A computed minibinder for a STAS/SEC14 domain, followed mutation by mutation

The target was a STAS/SEC14 domain-containing protein from Curvibacter, and the sequence used may be only one domain of it. The binder was a minibinder of 76 residues. Every structure and every outcome described here was computed, and none of it was measured in an experiment.

Target sequence: MPYEIIREPQGIHKRFWGIVTAEEFLSSVGQFHSDPRFENIRYTINDFSETEAFTMGEGGILDTAAINIGATFVNPKYRILAVTVDPVIIGMARKYDQITQMPPILVFSTLAEAREWVQASA

Starting binder sequence: SEEEYLERKIDEVEEDIKEVAYEFIEARAEGEEEGSEEIEEEIEELMEELRRLFRRLLRLRRAYNRAKEERRRRRQ

Folding the sequences together gives this model.
């Protein structure tokens, strides 16, 4: 079981660890969408700082992008944050951005930097 | 079971959302090249359908989570 959802007043912190599969990541996306406050959430933090490996193929990236286009039409205000230094994960985030053509995923090297962004945007 | 039923419905709606989103992506690309009133109308219709489908997905996921929580409580 490779992730945990931590609810915050204006957002969600998703912690991932170990080896994360495409299916498990998509499960976390579903958990975010299930939040009863979804239409008012301002951010999600995809925290891969303890992740050993995460990769998904082009189809998984496309599927994630497709679902999240729908999510953005329902809530156009939230931003997606990623905490990672892994070039594979960063590469997937950039492919996602190319597909959605929506505000890009904000990538931070540390959780503390992501937290600073969240606080500055409050 | 209710969970199995909802799981099937969630899968169905997710497939519908992906299909419509793929159409939206293609229509948006076409709109950037042509910019016709017809393609702009198609884009708006696809956006409205995605909103409707995604809101249905939200309701189904919330119902699924409630059913799962109810079952967990009964086992404790």
């Amino acid at each position: 079981m490779p992730y945990e959802i931590i609810r915050e007043p204006q957002g969600i912190h998703k912690r991932f660890w170990g080896i994360v599969t495409a299916e498990e990541f998509l499960s976390s996306v579903g958990q975010f969408h299930s939040d009863p406050r979804f239409e008012n959430i301002r951010y999600t933090i995809n925290d891969f700082s303890e992740t050993e490996a995460f990769t998904m193929g082009e189809g998984g990236i496309l599927d994630t992008a497709a679902i999240n286009i729908g999510a953005t039409f329902v809530n156009p205000k939230y931003r997606i944050l990623a905490v990672t230094v892994d070039p594979v994960i960063i590469g997937m985030a950039r492919k996602y951005d190319q597909i959605t053509q929506m505000p890009p995923i904000l990538v931070f090297s540390t959780l503390a930097e992501a937290r600073e962004w969240v606080q500055a945007s409050a | 079971s209710e969970e199995e039923y909802l799981e099937r419905k969630i899968d169905e709606v997710e497939e519908d959302i992906k299909e419509v989103a793929y159409e939206f992506i293609e229509a948006r690309a076409e709109g950037e090249e042509e910019g016709s009133e017809e393609i702009e109308e198609e884009i708006e219709e696809l956006m409205e359908e995605l909103r409707r489908l995604f809101r249905r997905l939200l309701r189904l996921r919330r119902a699924y989570n409630r059913a799962k929580e109810e079952r967990r409580r009964r086992r404790q």

The starting design laid two helices across a surface built from target helices and nearby loops. On helix 1, E14, I17 and K18 sat against the target's I67, with K18 also forming a salt bridge to D63. A21 and Y22 met A66, Y22 hydrogen-bonded to D63, and F24 and I25 covered I69. Near the end of that helix, R28 hydrogen-bonded to the backbone of I99 and T100. On helix 2, M47, L50 and R51 gathered around the target's F73, while F54 filled a largely nonpolar area formed by H33, F38, G70, A71 and V74. L58 lay against H33 and F38, R55 paired with E39, and R61 and R62 reached G30, S34 and the backbone of D35. This design was the first reference.

Step 1 was M47V, and the modelled interaction got stronger, so V47 was carried forward into the reference. Residue 47 is on helix 2, where methionine had touched the target's F73. The smaller valine kept that contact, and elsewhere the binder's R62 picked up a hydrogen bond to the backbone of P36. A nonpolar side chain still faced an aromatic one, which suits this spot, but the contacts at 47 do not by themselves explain the gain.

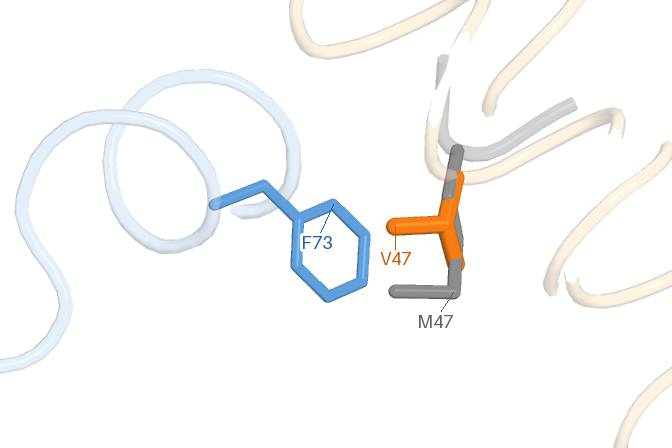
M47V on the binder, shown with the target's F73; the old side chain is gray, the new one orange and the target's residues blue. Here and below, any dashes link polar atoms that lie close in one sampled model; the text goes by what most predictions agree on, which may be fewer bonds.

Step 2 was F54H, which was predicted to be very harmful, and the reference kept F54. In the middle of helix 2, phenylalanine had rested against H33, F38, G70, A71 and V74. Histidine gained hydrogen bonds to H33 and to the backbone of A71, and touched I67, but lost F38. The likely reason is that a polar ring is a poorer match than a greasy one for such a nonpolar surface, even with new hydrogen bonds.

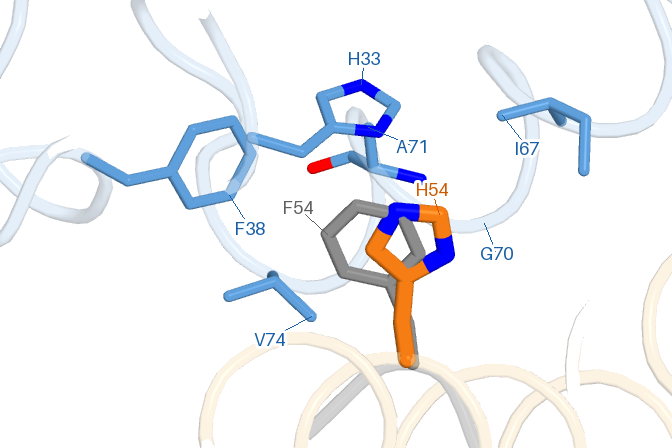
F54H on the binder, with the target's H33, F38, I67, G70, A71 and V74.

Step 3 combined E14D/R51Y/R61I, and the modelled interaction became far weaker; the reference did not change. E14 had touched I67, R51 had hydrogen-bonded to the backbone of F73 and lain against its ring, and R61 had covered G30, H33 and S34. The model could not place the new complex reliably, so the new contacts are unknown. Isoleucine at 61 gives up arginine's charge and reach, which may have hurt, but the three mutations cannot be separated.

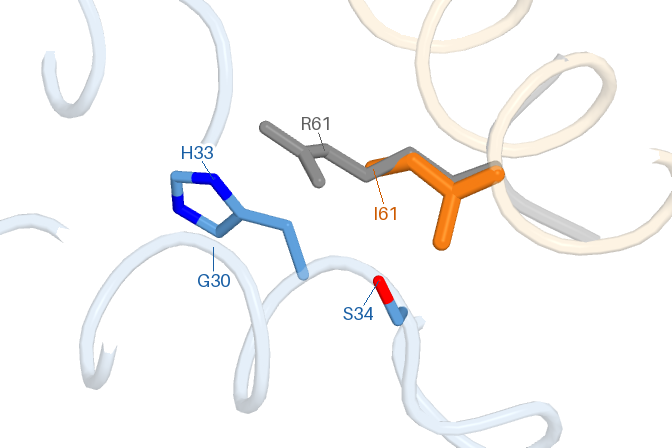
R61I on the binder, laid onto the earlier design's pose, with the target's G30, H33 and S34.

Step 4 was R51W/L58M/R61I, again predicted to be very harmful, so the same reference stood. Here R51 lost its charge to a large aromatic group, and L58, which had sat against H33 and F38, became a more flexible methionine. The prediction again settled on no dependable arrangement. Tryptophan cannot replace the charge of R51, a possible part of the loss, though no single mutation can be blamed.

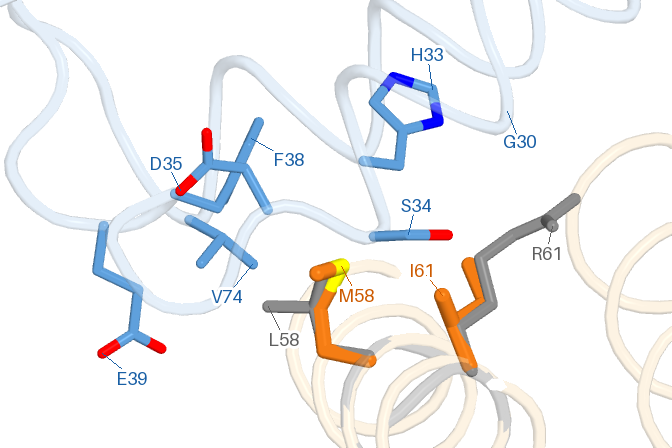
L58M and R61I on the binder, laid onto the earlier design's pose, with the target's G30, H33, S34, D35, F38, E39 and V74.

Step 5 changed one residue, A21V, and the expected binding dropped sharply; A21 stayed in the reference. This helix 1 position had met the target's A66 through a small alanine. Valine kept A66 and added I69, yet K18 lost I67, R55 lost V74 and R62 lost its hydrogen bond to the backbone of P36. The extra bulk probably disturbed the fit of the helices, costing more than the added contact returned.

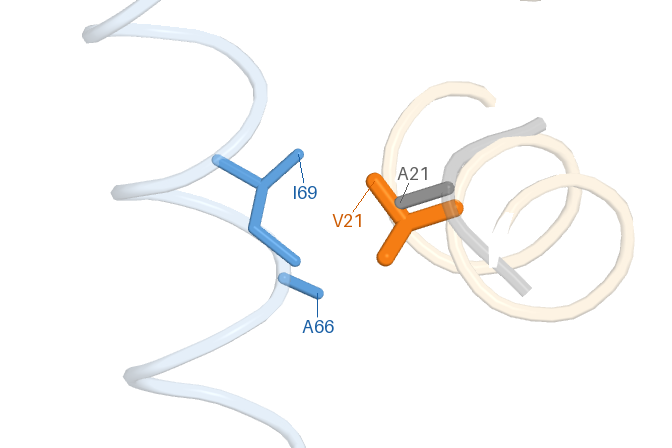
A21V on the binder, with the target's A66 and I69.

Step 6 was V47K, and it was predicted to be harmless: the modelled interaction stayed about the same, and the reference kept V47. Lysine still lay against F73, as valine had. Its long carbon chain can cover a nonpolar surface while its charged end remains in water, which may be why the exchange cost so little.

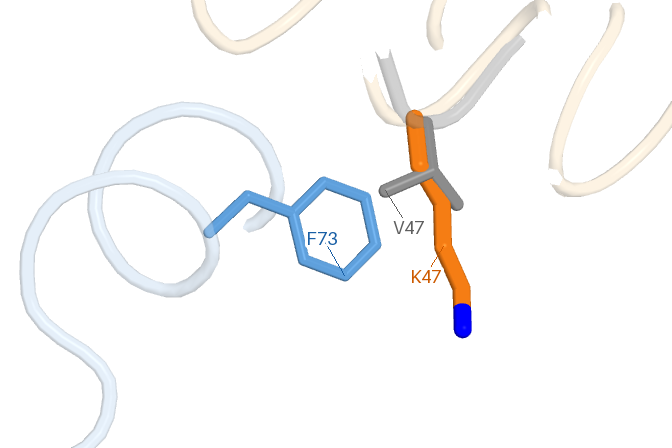
V47K on the binder, with the target's F73.

Step 7 joined E32K/R55Q/R61A, and the computed interaction weakened greatly; the reference was kept. K32, at the far end of helix 1, gained a hydrogen bond to Q101, where glutamate had made only slight contact. Against that, Q55 lost the salt bridge to E39 and most of its contact with V74, and A61 touched only S34 where arginine had also covered G30 and H33. Glutamine has no charge to pair with E39, a plausible part of the damage, but the shares of the three mutations are unknown.

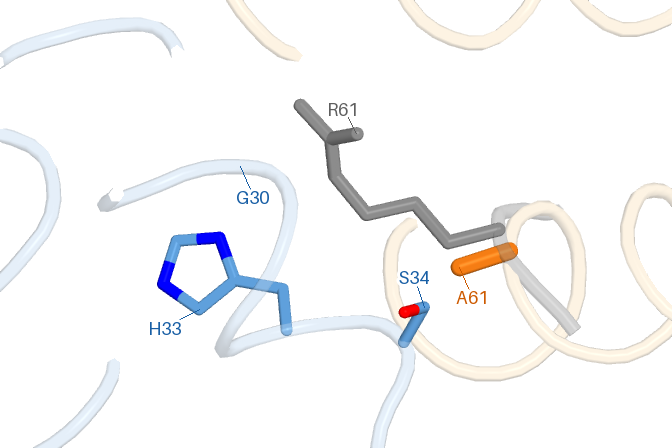
R61A on the binder, with the target's G30, H33 and S34.

Step 8 was I17V/F24V/R55F, predicted to be harmful, and the reference remained in place. V17 had only a weak hold on I67, and V24 lost the steady contact with I69 and F73 that phenylalanine had made. F55 gained F73 and kept V74 but gave up the salt bridge to E39, which R62 then formed instead. R28 also lost its hydrogen bonds to the backbone of I99 and T100. Valine is much smaller than phenylalanine, so the gap at 24 may have mattered, though the combination does not prove it.

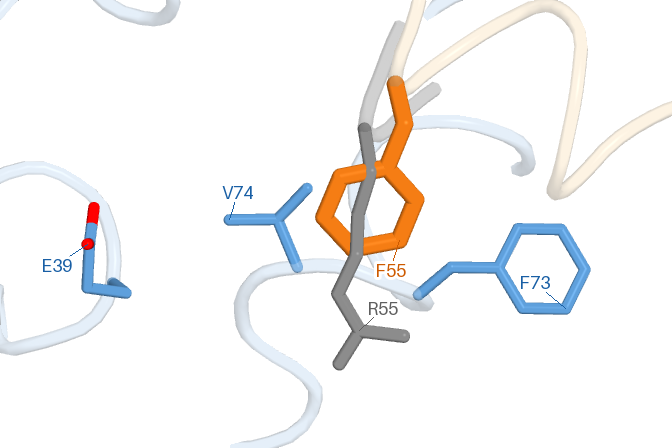
R55F on the binder, with the target's E39, F73 and V74.

Step 9 was F54I/L58F/N65R, and the modelled interaction got much weaker, leaving the reference as it was. F54 and L58 had together covered the nonpolar surface around F38, while N65 had just reached S34. No trustworthy placement of the new complex emerged. Isoleucine is nonpolar but lacks an aromatic ring, which may count against it at 54; the larger ring at 58 could equally have been at fault.

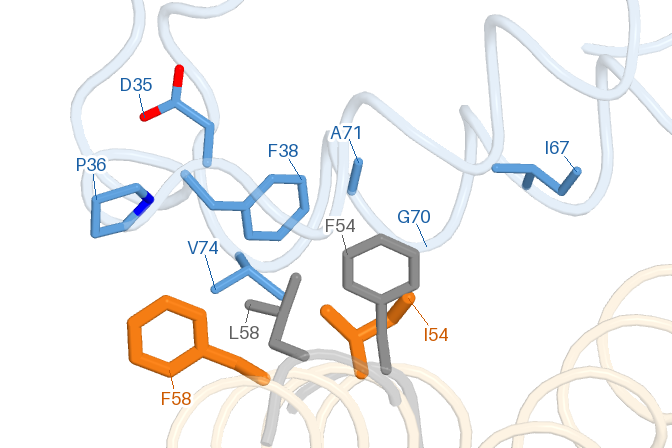
F54I and L58F on the binder, with the target's D35, P36, F38, I67, G70, A71 and V74.

Step 10 tested F54M alone, and it was predicted to be harmful, though less severely than F54H in step 2. The reference kept F54. Methionine held on to H33, G70, A71 and V74 but lost F38, and R55 lost V74. N65 gained a hydrogen bond to S34. Methionine is large and nonpolar, so the missing aromatic ring is a reasonable explanation for the weaker prediction.

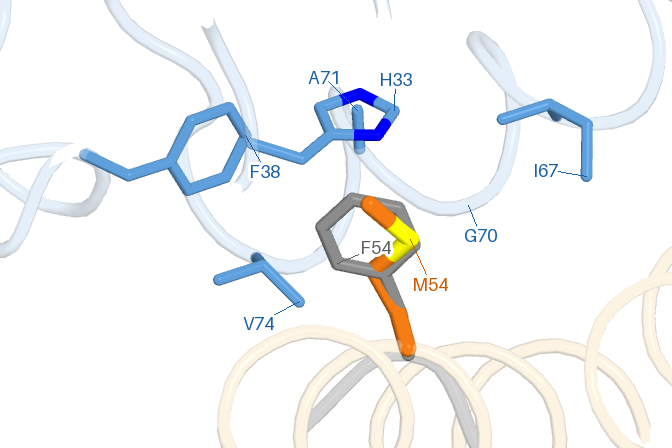
F54M on the binder, with the target's H33, F38, I67, G70, A71 and V74.

Step 11 was R28K/E32D/R62F, which was expected to be very harmful, and nothing was carried forward. R28 had hydrogen-bonded to the backbone of I99 and T100 and lain against Q101, and R62 had hydrogen-bonded to the backbone of P36. The model gave no reliable new pose. The side chain of F62 cannot form a hydrogen bond like the one R62 made, a possible contributor, but the mutations were not tested apart.

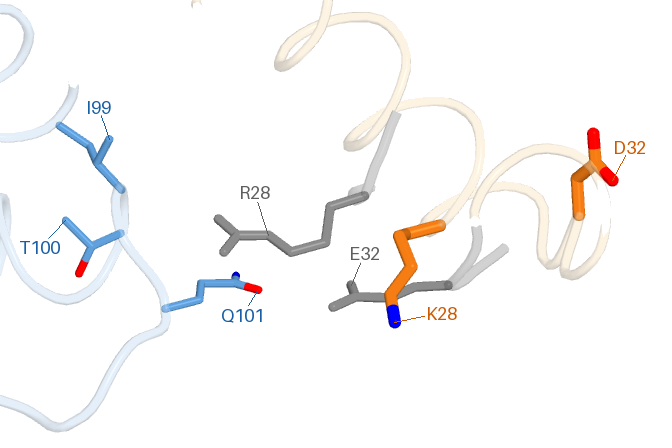
R28K and E32D on the binder, laid onto the earlier design's pose, with the target's I99, T100 and Q101.

Step 12 was V47L/R51L/L58A, and the predicted interaction fell steeply; the reference was unchanged. These helix 2 residues had covered F73, H33 and F38, and R51 had also bonded to the backbone of F73. The modelled complex was too uncertain to read contacts from. Leucine at 51 removes a charge and alanine at 58 removes bulk, and either could have contributed.

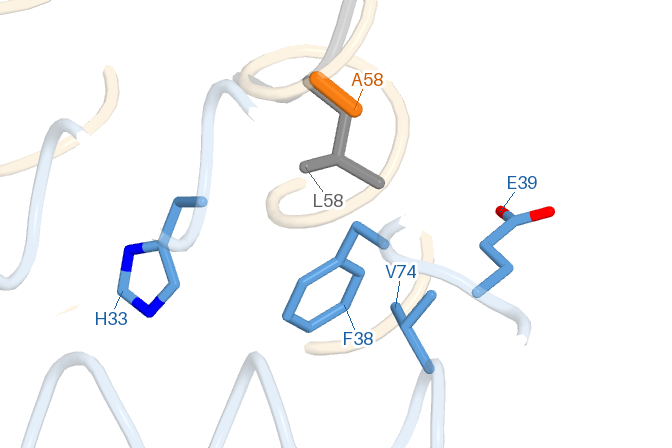
L58A on the binder, laid onto the earlier design's pose, with the target's H33, F38, E39 and V74.

Step 13 was K18R/E32Y/F54H, predicted to be very harmful, so the reference held. K18 had paired with D63 and touched A66 and I67, and arginine keeps the positive charge. No dependable pose was produced. F54H had already been harmful alone in this same reference, so it probably contributed, while the effects of K18R and E32Y remain open.

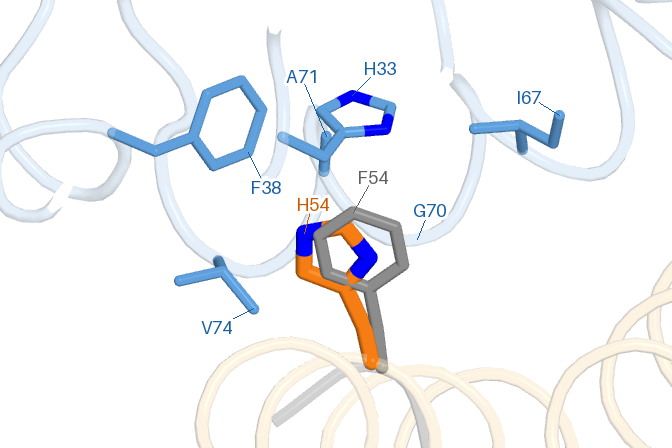
F54H on the binder, with the target's H33, F38, I67, G70, A71 and V74.

Step 14 was I17V/V47K/L50I, and the modelled interaction got stronger, so all three mutations entered the reference. V17 kept I67, while K47 and I50 both kept F73. F54 added I67 and R61 gained a hydrogen bond to S34, although K18 lost I67 and R62 lost the backbone of P36. The replacements preserved the direct contacts at all three positions, which fits a good outcome. V47K had been neutral alone, so the gain probably depended on I17V, L50I or the combination.

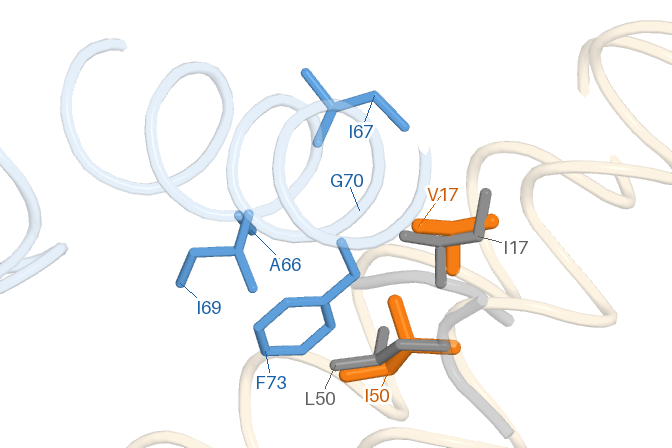
L50I and I17V on the binder, with the target's A66, I67, I69, G70 and F73.

Step 15 was Y22L/F24W/F54H, and it was predicted to be very harmful against the new reference, which stayed in place. L22 kept L62 but lost A66 and the hydrogen bond to D63, W24 kept I69 and F73, and H54 lost F38 and I67. K18 regained I67 but lost its salt bridge to D63. Leucine cannot hydrogen-bond through its side chain as tyrosine can, one likely cost among several that cannot be separated here.

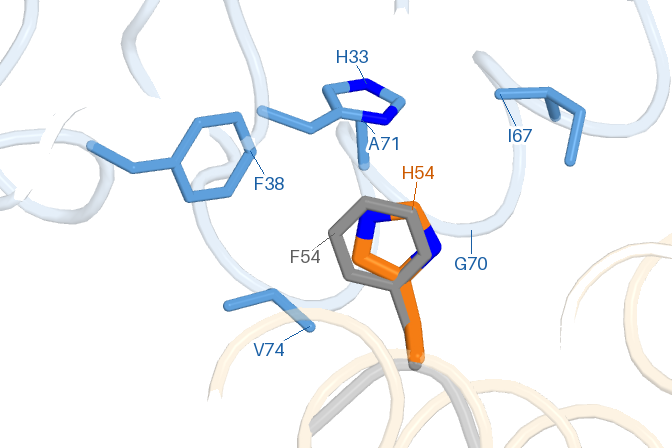
F54H on the binder, with the target's H33, F38, I67, G70, A71 and V74.

Step 16 was F54H alone, and the modelled interaction got weaker, so the reference kept F54. Histidine still touched G70, A71 and V74 but lost H33, F38 and I67, and R61 lost its hydrogen bond to S34. K18 regained I67. As before, the polarity of histidine probably suits this nonpolar surface poorly.

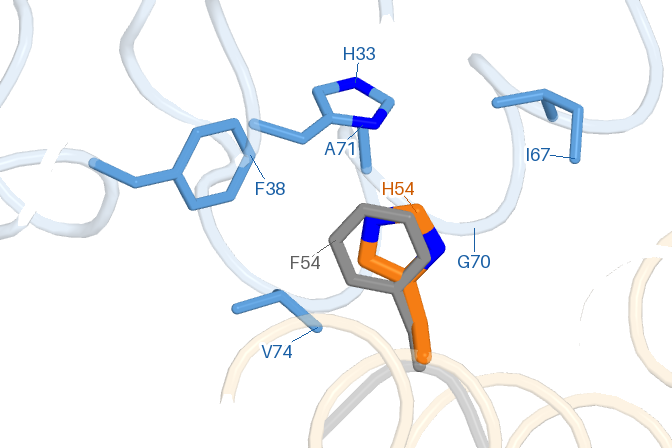
F54H on the binder, with the target's H33, F38, I67, G70, A71 and V74.

That was the last step, and the overall best design was the one from step 14. It differs from the start by I17V, M47K and L50I, and its interaction is predicted to be stronger than the starting design's.

Final binder sequence: SEEEYLERKIDEVEEDVKEVAYEFIEARAEGEEEGSEEIEEEIEELKEEIRRLFRRLLRLRRAYNRAKEERRRRRQ

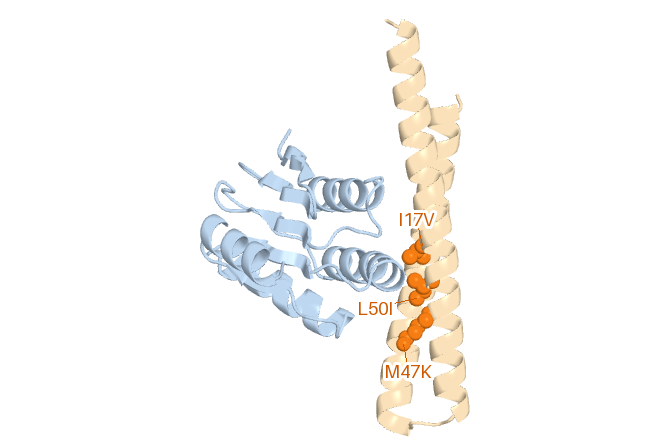
The whole final complex, with the target in pale blue, the binder in pale orange and the side chains that differ from the start as orange spheres.

What the predictions favor for this target is, above all, a large, nonpolar, aromatic side chain at 54, facing H33, F38, I67, G70, A71 and V74. Histidine and methionine each weakened the model when tried alone there, and isoleucine appeared only in a failed combination. Position 21, against A66, favors a small residue, since valine was costly. Around F73, position 47 is tolerant: valine and lysine both served, while leucine was seen only in a failed group. Isoleucine at 50 and valine at 17 are acceptable in the final setting, although valine at 17 also appeared in a weaker combination.

Other lessons are less certain, because the mutations came in groups. The predictions give reason to keep a positive charge at 18 near D63, tyrosine at 22 for D63 and A66, and a large aromatic residue at 24 for I69 and F73. Arginine is the safer choice at 28 and 51, where it bonds to the target's backbone, and at 61, beside G30, H33 and S34. Leucine is likewise safer at 58, near F38. Arginine at 55 is worth keeping too, but its salt bridge to E39 is absent from the final model, so that pairing does not look essential. The things to avoid are polar replacements at 54, added bulk at 21, and changing several of these contact residues at once.